Researcher: The target is the toxin-antitoxin biofilm protein TabA, from the PVC group.

Target sequence: MILDTLSNAAKYAGLKVGISEAFGFLDQPGLADLEDGKYEILGDRVFALVQRRSGRKIEGALLEGHRRYIDIQYVISGEESMGWSPREGLASSVEYNQEKDLEFFEGEPESIVRVPPTGFAVFLPSDAHLPLIGSGPIHKVVVKVAVG

Starting minibinder: QKRVKEVEQRVKEHKKEAKKRVEKRKGGEAAKEETEFLNKVLDAAAKALLKKHGKKDKNGKVTIDEAGFKIAMKQFDDFFDQFI

Here is the predicted structure of the unmutated complex.
């Protein structure tokens, strides 16, 4: 996984085609004024999900994973922490669903990291993650970048 | 025992609500497939909460005391509201 701030995003542009476009969307003026919903950046290959959610306790939340997309989880405002584990060796709790590009795992995260406003975490298919840990409102953008 | 059954009943209530919400967005086979997936997620979340807050008795059966039950039910409702 990667944990950094938007001001340092340029050094990750070579990670995958579409990463630059993802960070360009996050760097746009008025990002915080966008309504919740899905925004296409490069068709189905790169898109953003703008979300206003409540933080949750870690207990009962599930580690999740994606196979077709990289997640860039960017925090606009609020206090969010995210759980992380390497996917390798995790036991499945819900088998992979191809339409949702989503699976869930048993176990507690190996690490919990705070992602500050203007910060982001990048989760690859090799990363299991547990988002939205916090006690108050969270305003965030999840940008999906196709791996294939 | 009784509280574990109450957790199971709450799972059934959440499954009914999840189905209702999915059907507002889509119909047909797509709605059925999403509902089946969400049911599996709700079962997995409930299992995780019972494992976290429950105890095994002498026979290996999961039980949950009143304090653990209150915590588990709050967390399950919060999970439902966030995920569904």
């Amino acid at each position: 996984m990667i944990l950094d701030t938007l001001s340092n995003a340029a050094k990750y542009a070579g990670l995958k085609v579409g990463i630059s476009e993802a960070f360009g969307f996050l760097d746009q003026p008025g990002l915080a004024d966008l309504e919740d919903g899905k925004y296409e950046i490069l068709g189905d290959r790169v898109f953003a999900l703008v979300q206003r959610r409540s933080g949750r306790k870690i207990e009962g939340a599930l580690l999740e994973g994606h196979r077709r997309y990289i997640d860039i989880q960017y925090v606009i405002s609020g206090e969010e922490s995210m759980g992380w584990s390497p996917r390798e060796g995790l036991a499945s709790s819900v088998e992979y669903n191809q339409e949702k590009d989503l699976e869930f795992f048993e176990g507690e995260p190996e690490s919990i990291v705070r992602v500050p406003p203007t910060g982001f975490a990048v989760f690859l298919p090799s990363d299991a993650h547990l988002p939205l840990i916090g006690s108050g409102p969270i305003h965030k953008v999840v940008v999906k970048v196709a791996v294939g | 025992q009784k509280r574990v059954k109450e957790v199971e009943q709450r799972v059934k209530e959440h499954k009914k609500e999840a189905k209702k919400r999915v059907e507002k967005r889509k119909g047909g086979e797509a709605a059925k497939e999403e509902t089946e997936f969400l049911n599996k997620v709700l079962d997995a979340a409930a299992k995780a909460l019972l494992k976290k807050h429950g105890k095994k008795d002498k026979n290996g059966k999961v039980t949950i005391d009143e304090a653990g039950f209150k915590i588990a039910m709050k967390q399950f409702d919060d999970f439902f509201d966030q995920f569904i």

Modeller: Every structure and outcome here is a computed prediction, and none comes from a laboratory measurement.

Researcher: The binder's Phe83, in helix 3, rests against the target's Leu102 and Phe104. What does F83Y do?

Modeller: It comes out level in the prediction, so the start remains the parent sequence. Tyr83 keeps target Phe104 and hydrogen-bonds to Glu64, but loses Leu102. The binder's Phe79 and Gln82 also reach target Leu62 and Leu132, respectively. The gains and the loss may cancel.

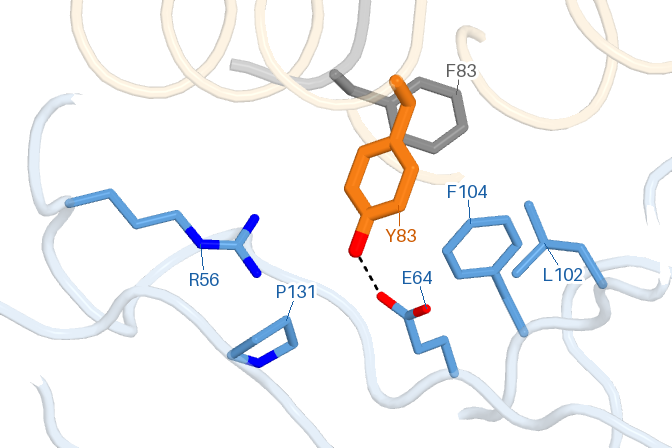
F83Y, with the old side chain in gray, the new one in orange, and target residues including Glu64, Leu102 and Phe104 in blue. Here and below, any dashes link polar atoms that lie close in one sampled model; the text follows the consensus of the predictions, so the two can differ.

Researcher: In binder helix 2, Lys51 has no steady target contact and His53 lies against target Glu59. What about K51L with H53R?

Modeller: The pair ties with the parent sequence and is not kept. Leu51 finds no steady partner either, while Arg53 adds a salt bridge to Glu59. That bridge may only repay the cost of drawing both charges out of water.

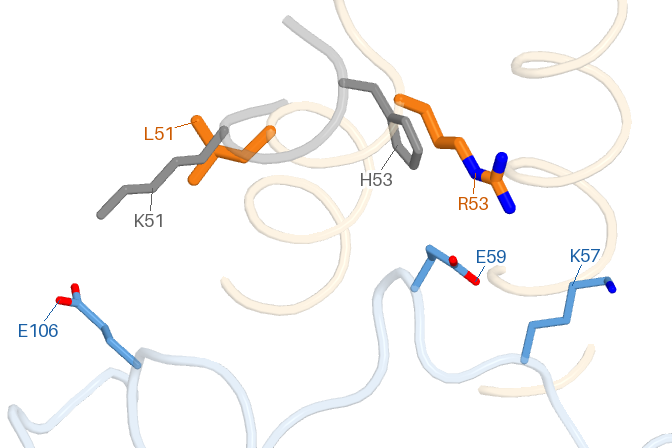
K51L and H53R, shown with target Lys57, Glu59 and Glu106.

Researcher: Lys40, in the same helix, forms a salt bridge with target Glu95. How does K40Y fare?

Modeller: It comes out far behind. The binder can no longer be placed reliably, so there are no new contacts to read. Tyrosine lacks the positive charge, which suggests that this salt bridge helps position the helix.

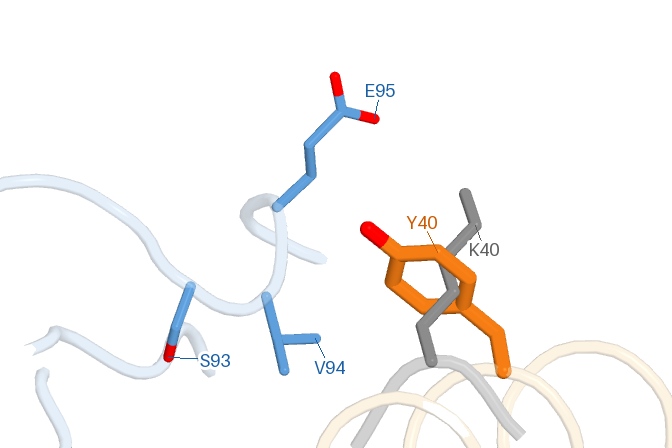
K40Y beside target Ser93, Val94 and Glu95.

Researcher: Binder Phe37, in helix 2, sits among target Val94, Asn97, Lys100 and Leu102. What if F37W is combined with F83Y, at the contact with target Leu102 and Phe104?

Modeller: That design comes out ahead and becomes the parent sequence. Trp37 keeps the old contacts, adds target Glu95 and Phe104, and hydrogen-bonds to the Glu95 backbone. Tyr83 retains both hydrophobic partners and bonds to target Arg56 and Glu64, while binder Phe79 meets target Leu62. Since F83Y alone is level, tryptophan's larger ring and NH donor probably matter, though the edits may work together.

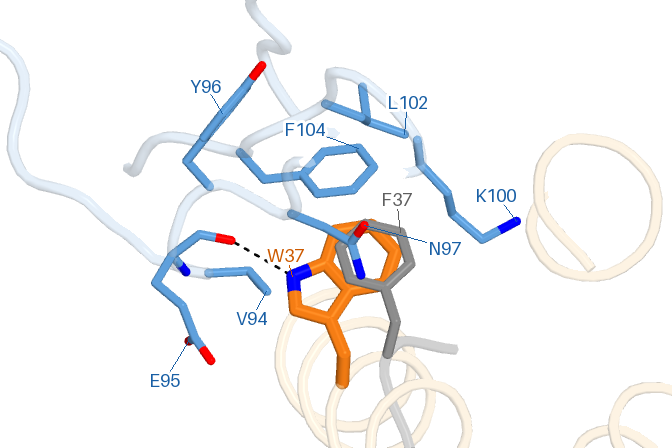
F37W among target Val94, Glu95, Asn97, Lys100, Leu102 and Phe104.

Researcher: Further along helix 2, Leu49 covers target Gly60. What happens with L49Y?

Modeller: The prediction is about even, and Leu49 stays. The tyrosine lies on target Glu59 instead, while binder Lys52, Phe79 and Tyr83 lose their packing against target Glu59, Leu62 and Glu64, respectively. The ring seems to rearrange contacts without improving the fit.

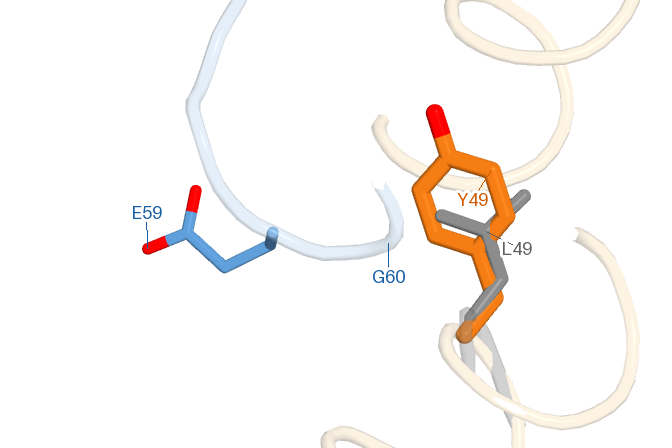
L49Y near target Glu59 and Gly60.

Researcher: Binder Tyr83 bonds to target Arg56 and Glu64 and leans on Leu102 and Phe104. What does Y83S give?

Modeller: It falls behind the parent sequence. Ser83 keeps only the Arg56 bond, although binder Gln82 gains contacts with target Arg56 and the Ser54 backbone. The likely cost is the ring, which covers hydrophobic surface and carries the hydroxyl out to Glu64.

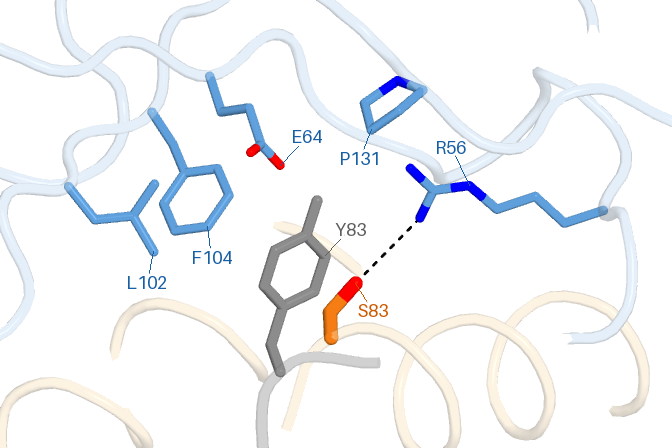
Y83S with target Arg56, Glu64, Leu102 and Phe104.

Researcher: In the parent sequence, His53 only grazes target Glu59. And H53Y?

Modeller: This one comes out ahead and is carried forward. Tyr53 just brushes target Lys57 and Glu59. Elsewhere, binder Gln82 gains a hydrogen bond to target Arg53, and binder Trp37 loses target Phe104. The larger ring may adjust how the binder sits, but its own contacts do not explain the gain.

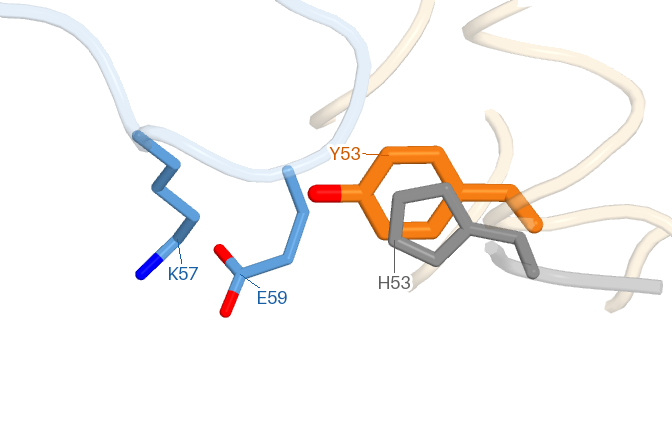
H53Y beside target Lys57 and Glu59.

Researcher: Asp78, in binder helix 3, makes faint contact with target Ser54. How does D78V compare?

Modeller: It finishes level, so Asp78 remains. Val78 rests on target Arg56, binder Tyr83 bonds to that arginine, and binder Trp37 regains target Phe104. Added contacts evidently need not improve the prediction.

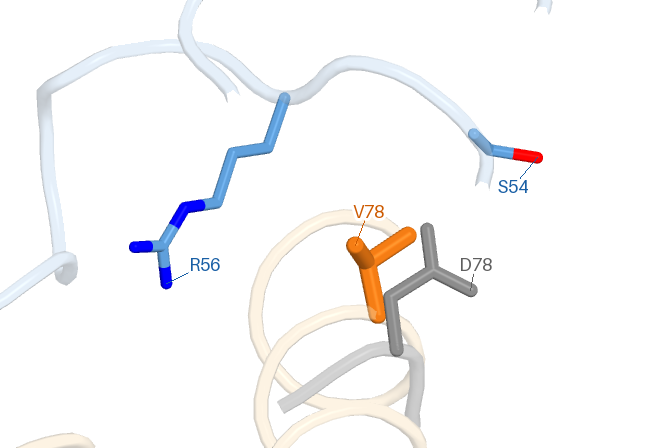
D78V near target Ser54 and Arg56.

Researcher: And D78S, putting a small polar residue at that same light contact with Ser54?

Modeller: Again there is no real difference, and the parent sequence stands. Ser78 skims target Arg56, and binder Trp37 again reaches target Phe104. With acidic, hydrophobic and polar residues faring alike, this position probably contributes little.

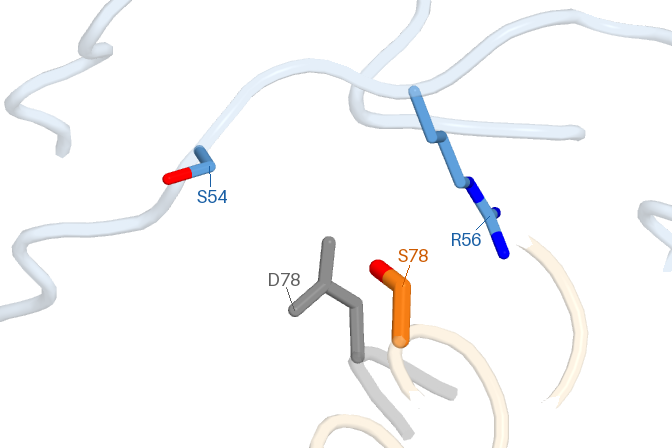
D78S near target Ser54 and Arg56.

Researcher: Binder Tyr53 lightly touches target Lys57 and Glu59. What follows from Y53N?

Modeller: The design comes out behind. Asn53 hardly reaches Glu59, and binder Ile71 loses target Lys57, though Trp37 recovers target Phe104. A large ring may support this edge of the interface better than a short amide does.

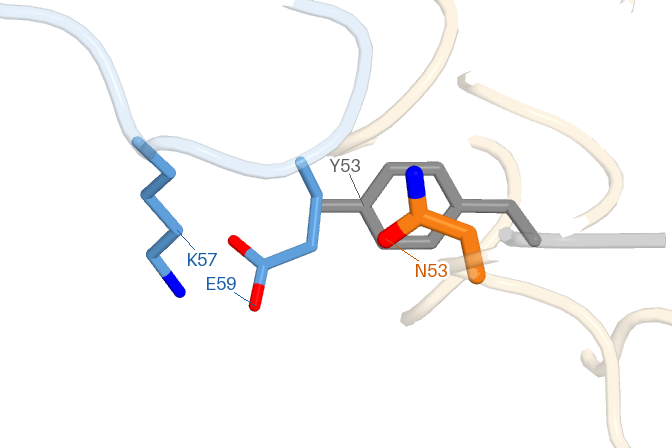
Y53N with target Lys57 and Glu59.

Researcher: Val41, in binder helix 2, nestles against target Val94 and Phe104. What about V41W?

Modeller: The prediction puts it far behind. Trp41 touches the same two residues, and Trp37 also reaches Phe104, but helix 3 changes partners. Its Phe79 trades target Leu62 and Phe104 for Arg56 and Leu132, and its Gln82 loses Leu132. The bulky ring plausibly crowds a space that suits valine.

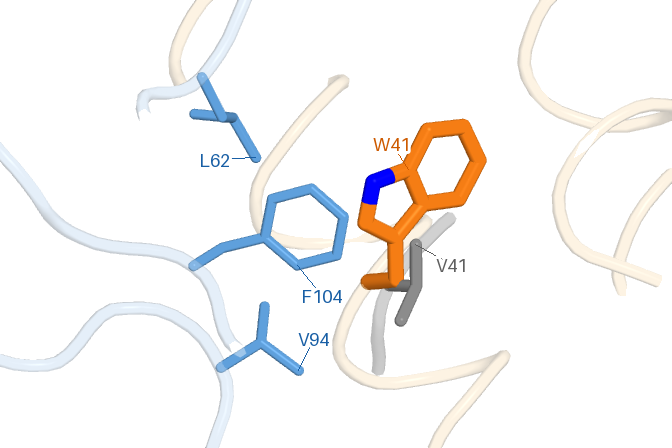
V41W among target Leu62, Val94 and Phe104.

Researcher: Lys74, in binder helix 3, has only a glancing contact with target Ser54. How does K74L do?

Modeller: It ends up behind. Leu74 has no steady partner, binder Phe79 loses target Leu62 and Phe104, and binder Gln82 loses target Leu132. New contacts from the binder's Trp37, Tyr53 and Tyr83 do not compensate. The lysine may help seat helix 3, though its faint contact leaves the reason uncertain.

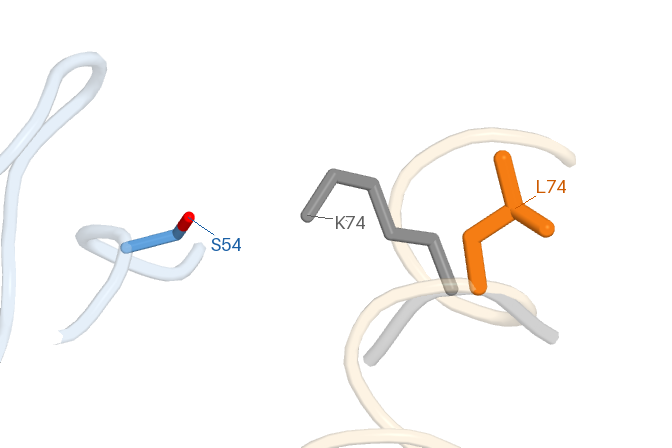
K74L beside target Ser54.

Researcher: Binder Trp37 fits against target Val94, Glu95, Asn97, Lys100 and Leu102, bonding to the Glu95 backbone. What is predicted for W37D?

Modeller: It lands far behind, with no dependable model of the complex. Aspartate offers neither the broad ring nor its hydrogen-bond donor, and it would put a negative charge near Glu95. All three changes could contribute.

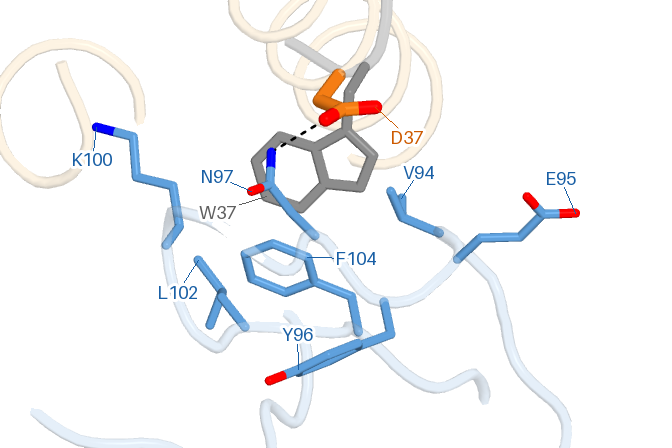
W37D among target Val94, Glu95, Asn97, Lys100 and Leu102.

Researcher: Glu34, in binder helix 2, forms a salt bridge with target Lys100 but lies near the like-charged Glu99. What if E34A accompanies W37H at that same tryptophan site?

Modeller: Together they come out far behind, and the binder's placement is uncertain. Histidine may be too small to fill the tryptophan's space, but the salt bridge is also removed, and this design cannot separate the two effects.

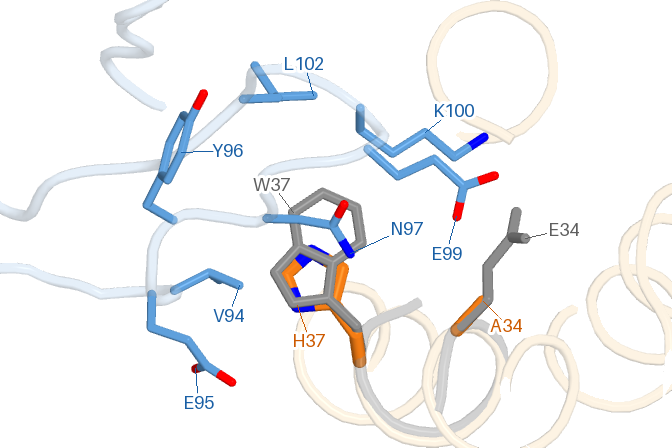
E34A and W37H laid onto the earlier design's pose, with target Val94, Glu95, Glu99, Lys100 and Leu102.

Researcher: Binder Leu49 lies over target Gly60. Where does L49A land?

Modeller: Behind the parent sequence. Ala49 scarcely reaches Gly60. Glycine has no side chain to offer, so the binder probably has to supply the bulk here, which also fits tyrosine being tolerated.

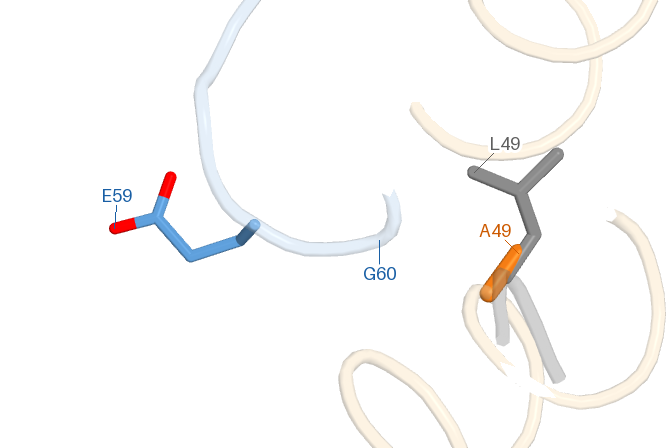
L49A near target Glu59 and Gly60.

Researcher: Lys52, in binder helix 2, rests against target Glu59. What does K52A do?

Modeller: It comes out ahead and becomes the parent sequence. Ala52 still contacts Glu59, and binder Tyr53 now settles against it too. Binder Ala48 gains target Leu62 as Phe79 loses it. The short, helix-favoring side chain may let helix 2 sit closer, outweighing any attraction between lysine and glutamate.

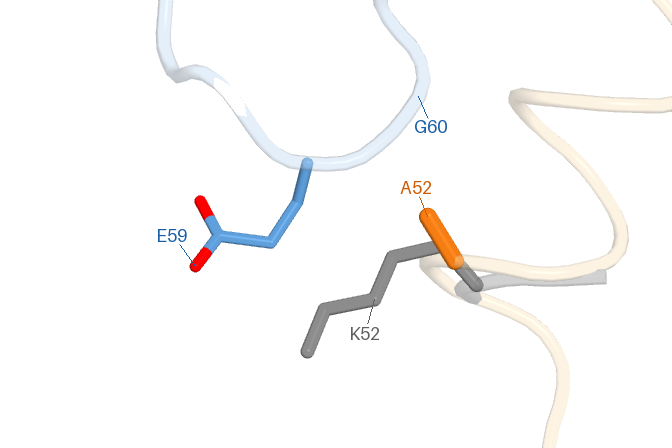
K52A beside target Glu59 and Gly60.

Researcher: In binder helix 3, Gln82 hydrogen-bonds to target Arg53, while Tyr83 engages target Glu64, Leu102 and Phe104. What about Q82I with Y83H?

Modeller: The result is a tie, and neither edit is kept. Ile82 lies against the arginine without a hydrogen bond, and His83 retains only Phe104. The contacts do not explain why this costs so little, although one edit could be offsetting the other.

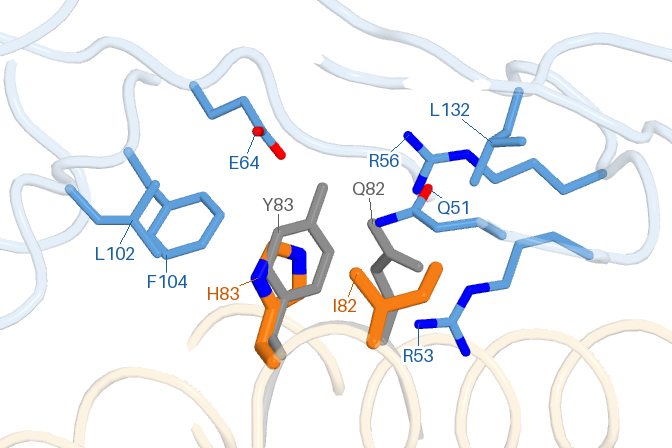
Q82I and Y83H with target Arg53, Glu64, Leu102 and Phe104.

Researcher: How about Q82N, which shortens the side chain that bonds to target Arg53?

Modeller: It comes out level, so Gln82 stays. Asn82 also bonds to the arginine, suggesting that either amide has enough reach.

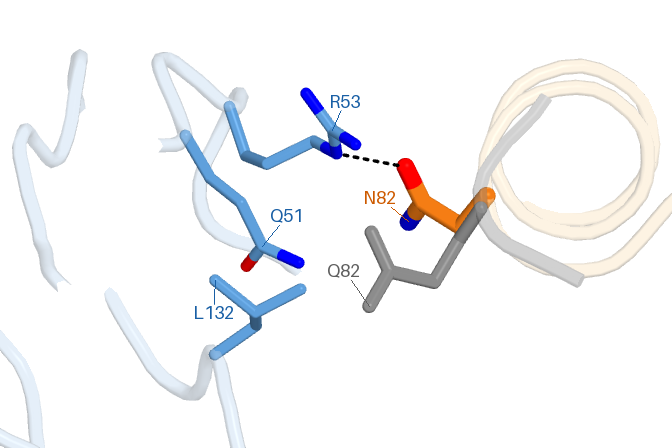
Q82N near target Gln51, Arg53 and Leu132.

Researcher: Binder Glu34 pairs with target Lys100 close to Glu99, and binder Tyr53 rests on target Glu59. What happens with E34A and Y53W?

Modeller: The design draws even with the parent sequence, which is retained. Ala34 has no steady contact, while Trp53 lies against target Lys57 and Glu59 and bonds to the Glu59 backbone. Removing Glu34 may shed both an attraction and a repulsion, or Trp53 may mask a loss. This hints that W37H is the main cost in the earlier pairing with E34A.

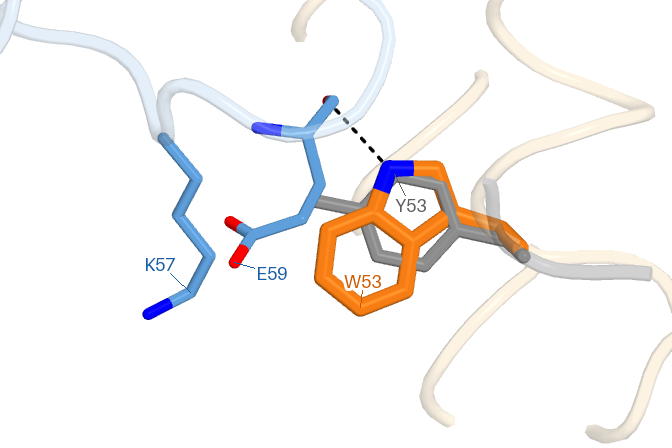
Y53W beside target Lys57 and Glu59.

Researcher: Which design is best overall?

Modeller: The one carrying F37W, K52A, H53Y and F83Y. It comes out far ahead of the start in the prediction, with a confidently modelled interface.

Final sequence: QKRVKEVEQRVKEHKKEAKKRVEKRKGGEAAKEETEWLNKVLDAAAKALLKAYGKKDKNGKVTIDEAGFKIAMKQFDDFFDQYI

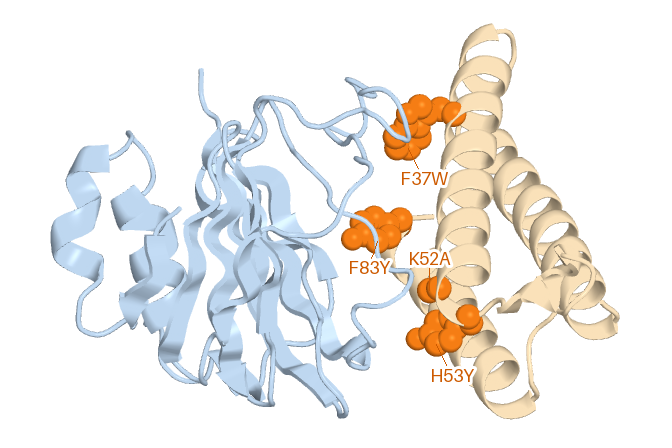
The whole final complex, with the target in pale blue, the binder in pale orange, and side chains that differ from the start as orange spheres.

Researcher: What does this target want from a binder?

Modeller: The predictions favor an interface anchored by three residues of binder helix 2. Position 37 suits a large aromatic, preferably tryptophan, against the target loop from Val94 to Leu102. Position 40 suits lysine, paired with target Glu95, and position 41 a compact hydrophobic residue against target Val94 and Phe104.

Near target Glu59 and Gly60, they favor leucine-like bulk at binder position 49, alanine at 52 and a large ring such as tyrosine at 53. On helix 3, they favor Lys74, which bonds to target Ser54 in the final model, and a ring at 83 against target Phe104, with tyrosine also reaching target Glu64. Binder positions 78 and 82 appear more forgiving.

The edits to avoid most are an acid at 37, tyrosine in place of the charge at 40, and a bulky ring at 41. Short side chains at 49, 53 or 83, or leucine at 74, are also predicted to weaken the interface.